Designing a nanobody against a STAS/SEC14 domain-containing protein

A tyrosine, offering a ring to pack against and a hydroxyl to hydrogen-bond with, sits on a helix of our target, a STAS/SEC14 domain-containing protein from Bacteroidota.

The target sequence is: MTQALEHHLSLSFGEITVYNDYVYTIMNEGITVQPNFNDILLAVAEIYYSDREFVYITHRINSYSIDPIIYLETSKIKNLKGFIAVCPNKSLIESFRVEKLFFNKPFAVYQTLDEALKYKEKLLSGEH

The starting nanobody is: EVQLVESGGGLVQAGGSLRLSCVASGITLDNKFLAWYRQPPGNERDWVATIAEEKTAYADSVKGRFTVSRDNAKNTLYLQMNSLEPEDTATYYCWDLTDDIWGQGTLVTVSS

Co-folded model of the target and the binder:
């Protein structure tokens, strides 16, 4: 499934790609996601998604750390419908168990981007 | 040498206005994801506003009072702050998010 690319941002901690109905991130190897990431994501939501709903997809190609409490603030973003992690490494999927507890909206993990994109469509259509 | 230098801070009475400037050297601000943050005394650094291309976003606490803008010819990021209140007292920082470069900050004090 092909989505139109609207914007691409290369940042010190990773990459953010803005598509029409989802934001896609790849964090750099070895970083720790800081609490101000929520401010960045809120700014992206206000700038690019102010008139529509969107989904956050993160592709965990690299190893990085995140304090799960960050997800509490992330889930408060009004037009964000859900969070999807693409985690190709099966052995790491169990690690999302704790992260899911902090996110008060749909939180899914898949091994492939194609699966994530299919679930994104369900979230945006109102299906679960 | 790459630098972001903030200026325009100072003491102002509640209800007043200030315009902050952030001048870049060694890089261009054109096409950058740029932000203003502030750190109130004794508190964490808070997001204030972001500008990306022609679009802007604001924290709820400053919407309608603050305006972020960019002048590419002068390589400068601005923050126009109107209707200032004591709660706006903070050190204000500019951040080039694209290049991950921070300024050193400029102090704004709002007296009642």
């Amino acid at each position: 499934m092909t989505q139109a690319l609207e914007h691409h941002l290369s940042l010190s901690f990773g990459e953010i790609t803005v598509y029409n109905d989802y934001v896609y991130t790849i964090m750099n190897e070895g970083i720790t996601v800081q609490p101000n990431f929520n401010d960045i994501l809120l700014a992206v939501a206000e700038i690019y998604y102010s008139d529509r709903e969107f989904v956050y997809i993160t592709h965990r190609i690299n190893s990085y750390s995140i304090d799960p409490i960050i997800y509490l603030e992330t889930s408060k973003i009004k037009n964000l419908k859900g969070f999807i992690a693409v985690c190709p490494n099966k052995s790491l999927i169990e690690s999302f168990r704790v992260e899911k507890l902090f996110f008060n909206k749909p939180f899914a993990v898949y091994q492939t981007l194609d699966e994530a994109l299919k679930y994104k469509e369900k979230l945006l259509s109102g299906e679960h | 040498e790459v630098q972001l230098v903030e200026s325009g801070g100072g003491l102002v009475q509640a209800g007043g206005s200030l315009r902050l400037s952030c001048v870049a050297s060694g890089i261009t601000l054109d096409n950058k994801f740029l932000a203003w943050y502030r750190q109130p005394p004794g508190n964490e650094r808070d997001w204030v506003a972001t500008i990306a291309e022609e679009k802007t976003a604001y924290a709820d606490s400053v919407k309608g009072r603050f305006t972020v803008s960019r002048d590419n010819a002068k390589n400068t990021l601005y923050l126009q702050m109107n209707s200032l209140e004591p709660e706006d007292t903070a050190t204000y920082y500019c951040w080039d998010l694209t290049d991950d470069i921070w300024g050193q900050g400029t102090l704004v004090t709002v007296s009642s």

Every structure and every effect on binding described here comes from computational prediction, not from measurement.

1. What happens if we change A to F at position 57, in the binder's CDR2? Predicted binding is weaker. Neither the starting design nor this variant settles into a reliable pose, so contacts cannot tell us why. We keep the alanine.

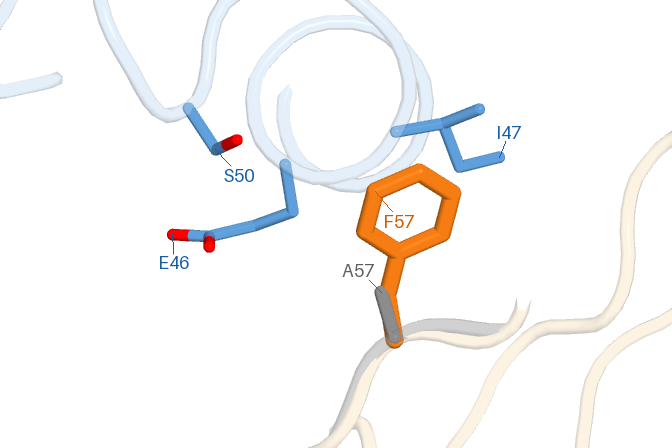
A to F at position 57, with the old binder laid onto the new pose: old side chain gray, new one orange, and target E46, I47 and S50 blue. Here and below, any dashes link polar atoms that lie close in one sampled model; the text goes by what most predictions agree on, which may be fewer bonds.

2. How about L to I at position 97, in CDR3? This variant is expected to be a stronger binder and becomes the current lead. A credible pose now appears, with I97 against target I40. Isoleucine branches closer to the backbone than leucine does, which may suit this hydrophobic spot.

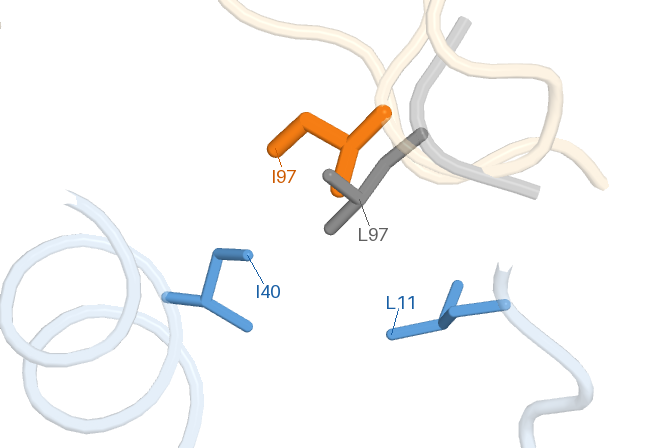
L to I at position 97, with target L11 and I40.

3. What does Y to P at position 58, in CDR2, do? It is expected to help, and we carry it forward. Neither residue makes steady contact with the target. Elsewhere, binder A57 meets target A43, while binder K55 and T98 leave target Y48 and L11, respectively. Proline may act indirectly by restricting the backbone.

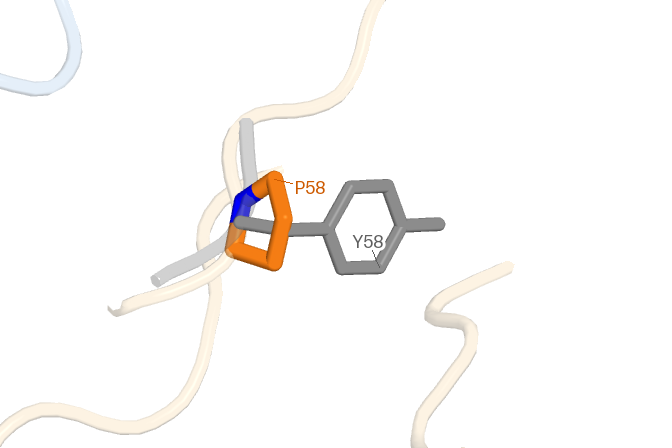
Y to P at position 58, with no target residue close enough to draw.

4. Moving to CDR1, what follows from F to D at position 33? Predicted binding is much weaker. The phenylalanine rests on target L9, whereas aspartate leaves no dependable pose. A charge is probably costly to bury in such nonpolar surroundings.

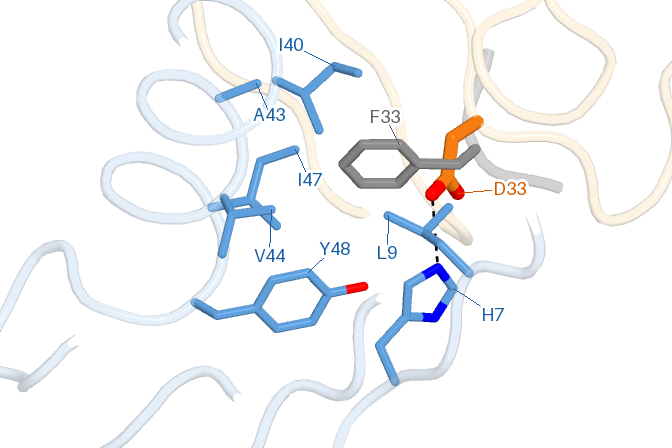
F to D at position 33, with target residues including L9, I40 and Y48.

5. And F to M at position 33? The mutation is predicted to be helpful and joins the current lead. The side chain's contact moves from target L9 on the strand to I40 on the helix. Methionine is hydrophobic but flexible, so it may settle where a rigid ring cannot.

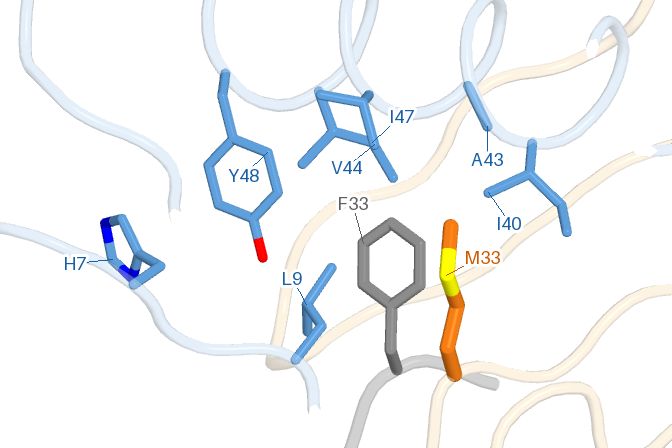
F to M at position 33, with target residues including L9, I40 and V44.

6. What would you expect from T to N at position 98, in CDR3? Predicted binding is about the same, so threonine stays. Both residues touch target L11 and form a backbone-to-backbone hydrogen bond with target S12. Asparagine adds a hydrogen bond to the backbone of target S10, which perhaps only repays the cost of shedding water.

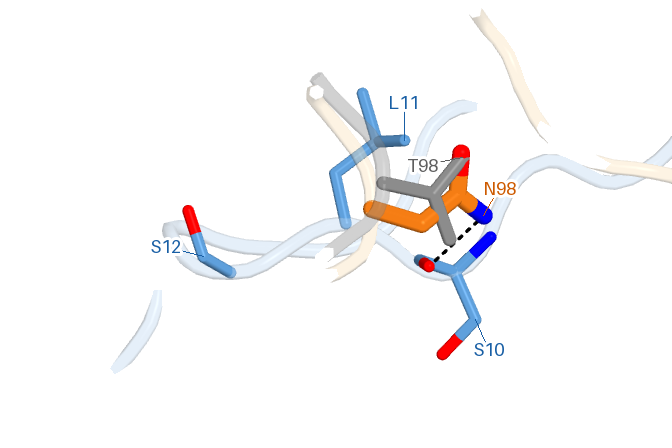
T to N at position 98, with target S10, L11 and S12.

7. How does T to D at position 98 fare? It is expected to hurt. Aspartate gives up target L11 and S12 to hydrogen-bond with target H7, while binder E53 loses its own bond to that histidine. Binder I97 also trades target I40 for L9. The new bond seems a poor exchange for the old arrangement.

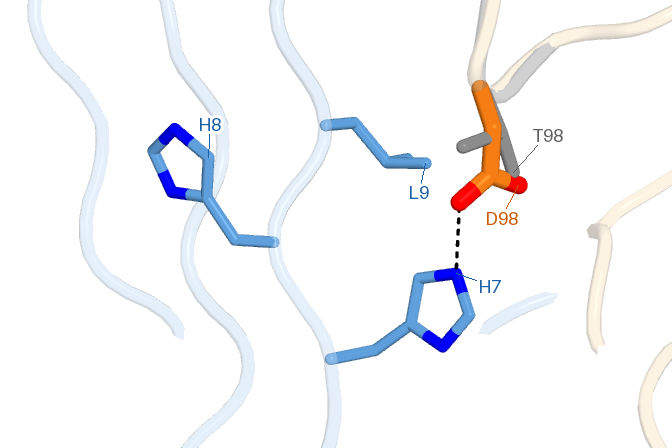
T to D at position 98, old binder laid onto the new pose, with target H7, H8 and L9.

8. What about T to G at position 50, in CDR2? This variant is expected to be a much weaker binder. Threonine sits against target A43, while glycine only grazes target I47. The pose shifts, and although binder M33 gains helix contacts, framework residues Y37 and W47 lose target D39. The threonine may help seat the helix.

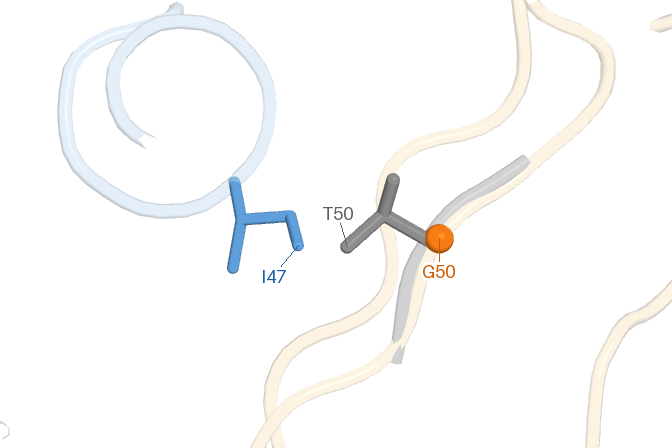
T to G at position 50, old binder laid onto the new pose, with target I47.

9. Does K to Y at position 55, in CDR2, make a difference? It is predicted to be harmful. Both side chains lie against target I47, so the contacts leave the loss unexplained.

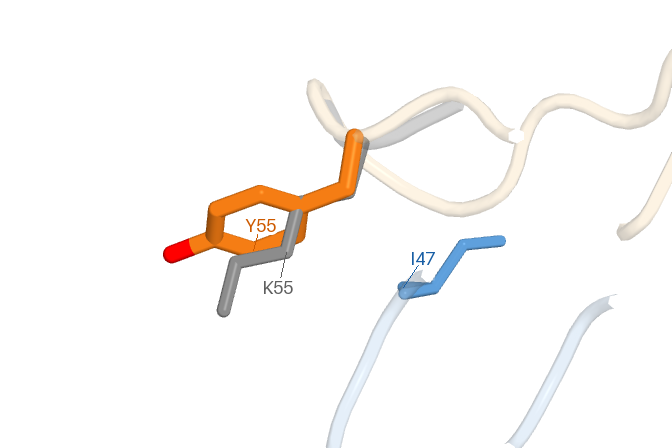
K to Y at position 55, with target I47.

10. What comes of E to G at position 53, in the same loop? Predicted binding is weaker. Glutamate leans on target H7 and hydrogen-bonds to both it and target Y48. Glycine keeps no steady contact, so the binder probably loses a useful link to strand and helix.

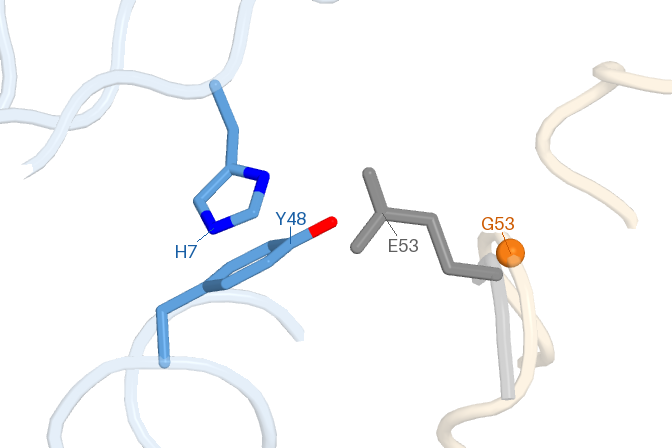
E to G at position 53, with target H7 and Y48.

11. Back in CDR3, what does T to W at position 98 bring? It is expected to hurt badly. Tryptophan lies on target L9, without threonine's contact with target L11 or its backbone bond to target S12. The large ring may keep the two backbones from pairing.

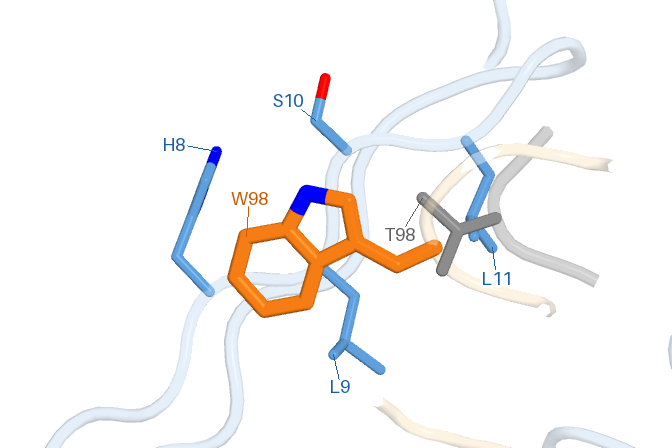
T to W at position 98, with target H8, L9, S10 and L11.

12. How much does A to G at position 52, in CDR2, matter? Predicted binding is far weaker. Either residue only brushes target I47 and Y48, but contacts rearrange elsewhere: binder W47 loses target A43, and binder E53 loses its hydrogen bond to target H7. Glycine may loosen the loop that presents E53.

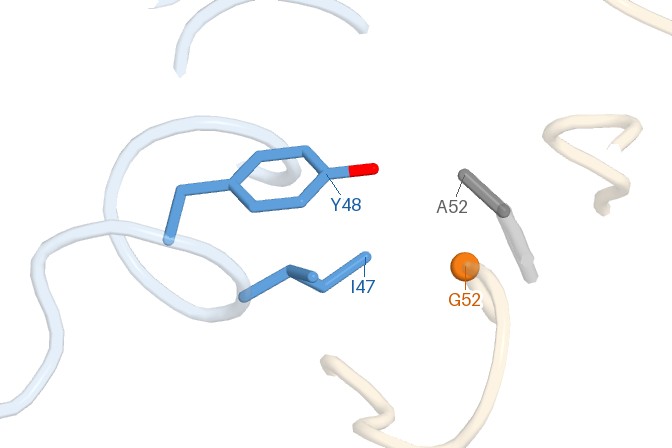
A to G at position 52, with target I47 and Y48.

13. What if we change M to L at position 33? The mutation is predicted to be harmless but no improvement, so methionine stays. Leucine meets target L11 instead of I40, and binder W95 also loses target I40. One hydrophobic arrangement apparently substitutes for another.

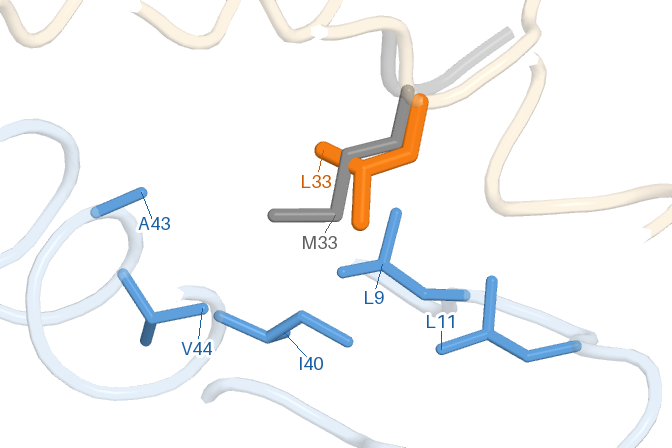
M to L at position 33, with target residues including L9, L11 and I40.

14. Where does A to L at position 52 take us? The variant is expected to be a stronger binder and becomes the current lead. Where alanine scarcely reaches the target, leucine nestles against its L9 and Y48. Filling that space between strand and helix seems to outweigh binder W95's lost contact with target I40.

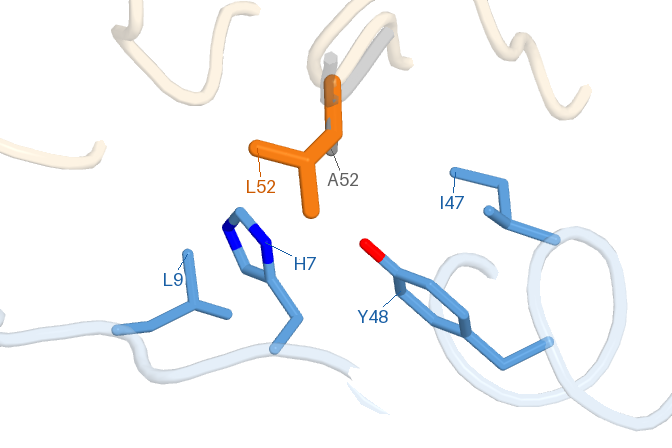
A to L at position 52, with target H7, L9, I47 and Y48.

15. And M to I at position 33? It is predicted to be very harmful. Methionine's packing against target I40 gives way to glancing contact with target L9, I40 and A43. The binder shifts, making new contacts with target E46 and I47, while its Y37 and W47 lose target D39. Since leucine is tolerated in the previous lead, branching next to the backbone may be the trouble.

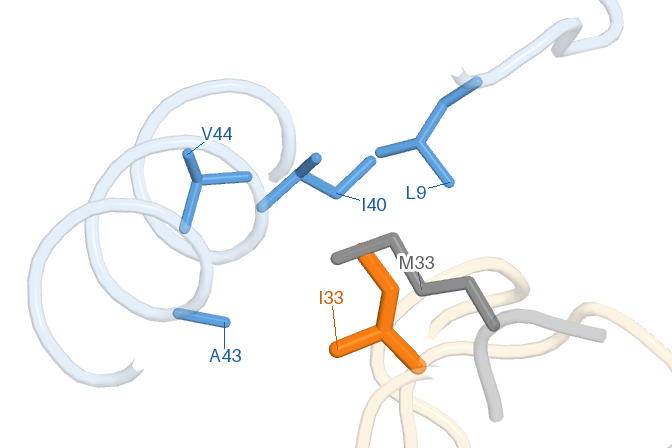
M to I at position 33, with target L9, I40, A43 and V44.

16. How does L to S at position 52 compare? Predicted binding is weaker. Serine hydrogen-bonds to target Y48, and binder T98 regains its backbone bond with target S12, but leucine's packing against target L9 and Y48 is gone. Nonpolar bulk appears to be worth more here than those bonds.

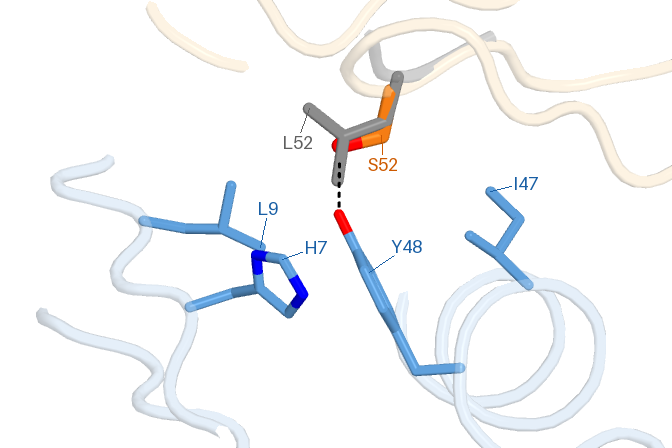
L to S at position 52, with target H7, L9, I47 and Y48.

17. What is the effect of E to Y at position 53? Predicted binding hardly changes, and we keep glutamate. Tyrosine still lies against target H7, though without the hydrogen bond, and binder W95 recovers target I40. Packing may make up for the lost bond, something glycine cannot offer.

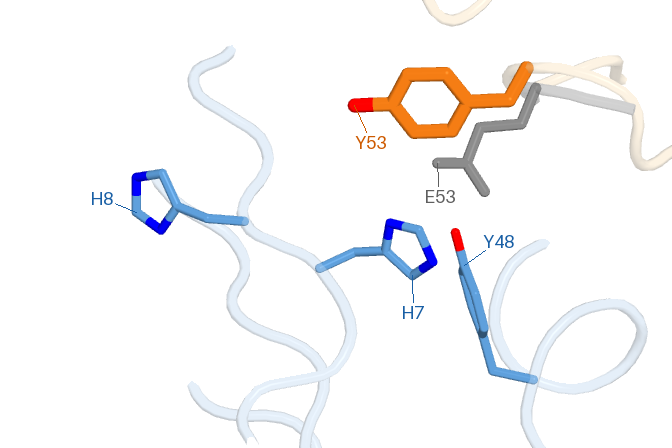
E to Y at position 53, with target H7, H8 and Y48.

18. What do we get from K to R at position 55? It is expected neither to help nor to hurt, so lysine remains. Arginine keeps the positive charge and the contact with target I47, and also reaches target Y48 without evident benefit.

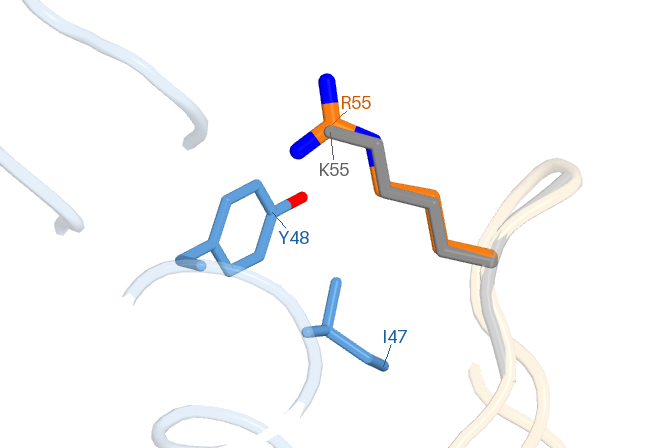
K to R at position 55, with target I47 and Y48.

The best design carries F to M at position 33, A to L at position 52, Y to P at position 58 and L to I at position 97. Its interface is modelled with confidence, and it is expected to be a far stronger binder than the start.

Its sequence is: EVQLVESGGGLVQAGGSLRLSCVASGITLDNKMLAWYRQPPGNERDWVATILEEKTAPADSVKGRFTVSRDNAKNTLYLQMNSLEPEDTATYYCWDITDDIWGQGTLVTVSS

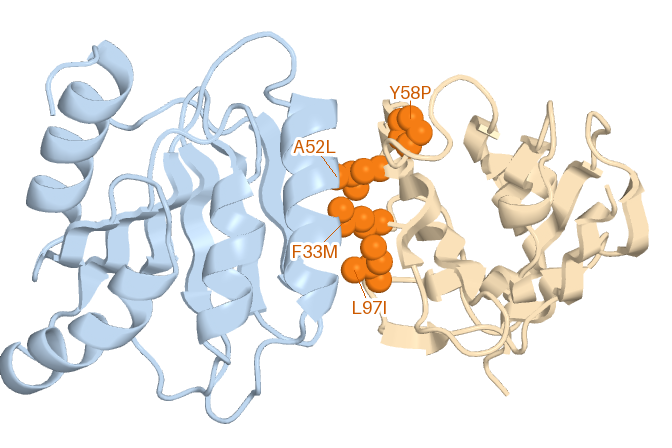
The final complex, target pale blue and binder pale orange, with side chains that differ from the start as orange spheres.

So what does this target want? The predictions favor well-fitted hydrophobic side chains against its L9, L11, I40 and Y48: methionine or leucine at binder position 33, leucine at 52 and isoleucine at 97. Along the helix, they favor a pose with binder Y37 and W47 on target D39, and binder T50 and A57 on target A43. Proline at 58 seems to help indirectly.

Around that core, the predictions favor glutamate or tyrosine at binder position 53 to reach target H7, lysine or arginine at 55 beside target I47, and a small, neutral polar residue at 98. They disfavor glycine at 50, 52 or 53, aspartate or isoleucine at 33, serine in place of leucine at 52, tyrosine at 55, and aspartate or tryptophan at 98.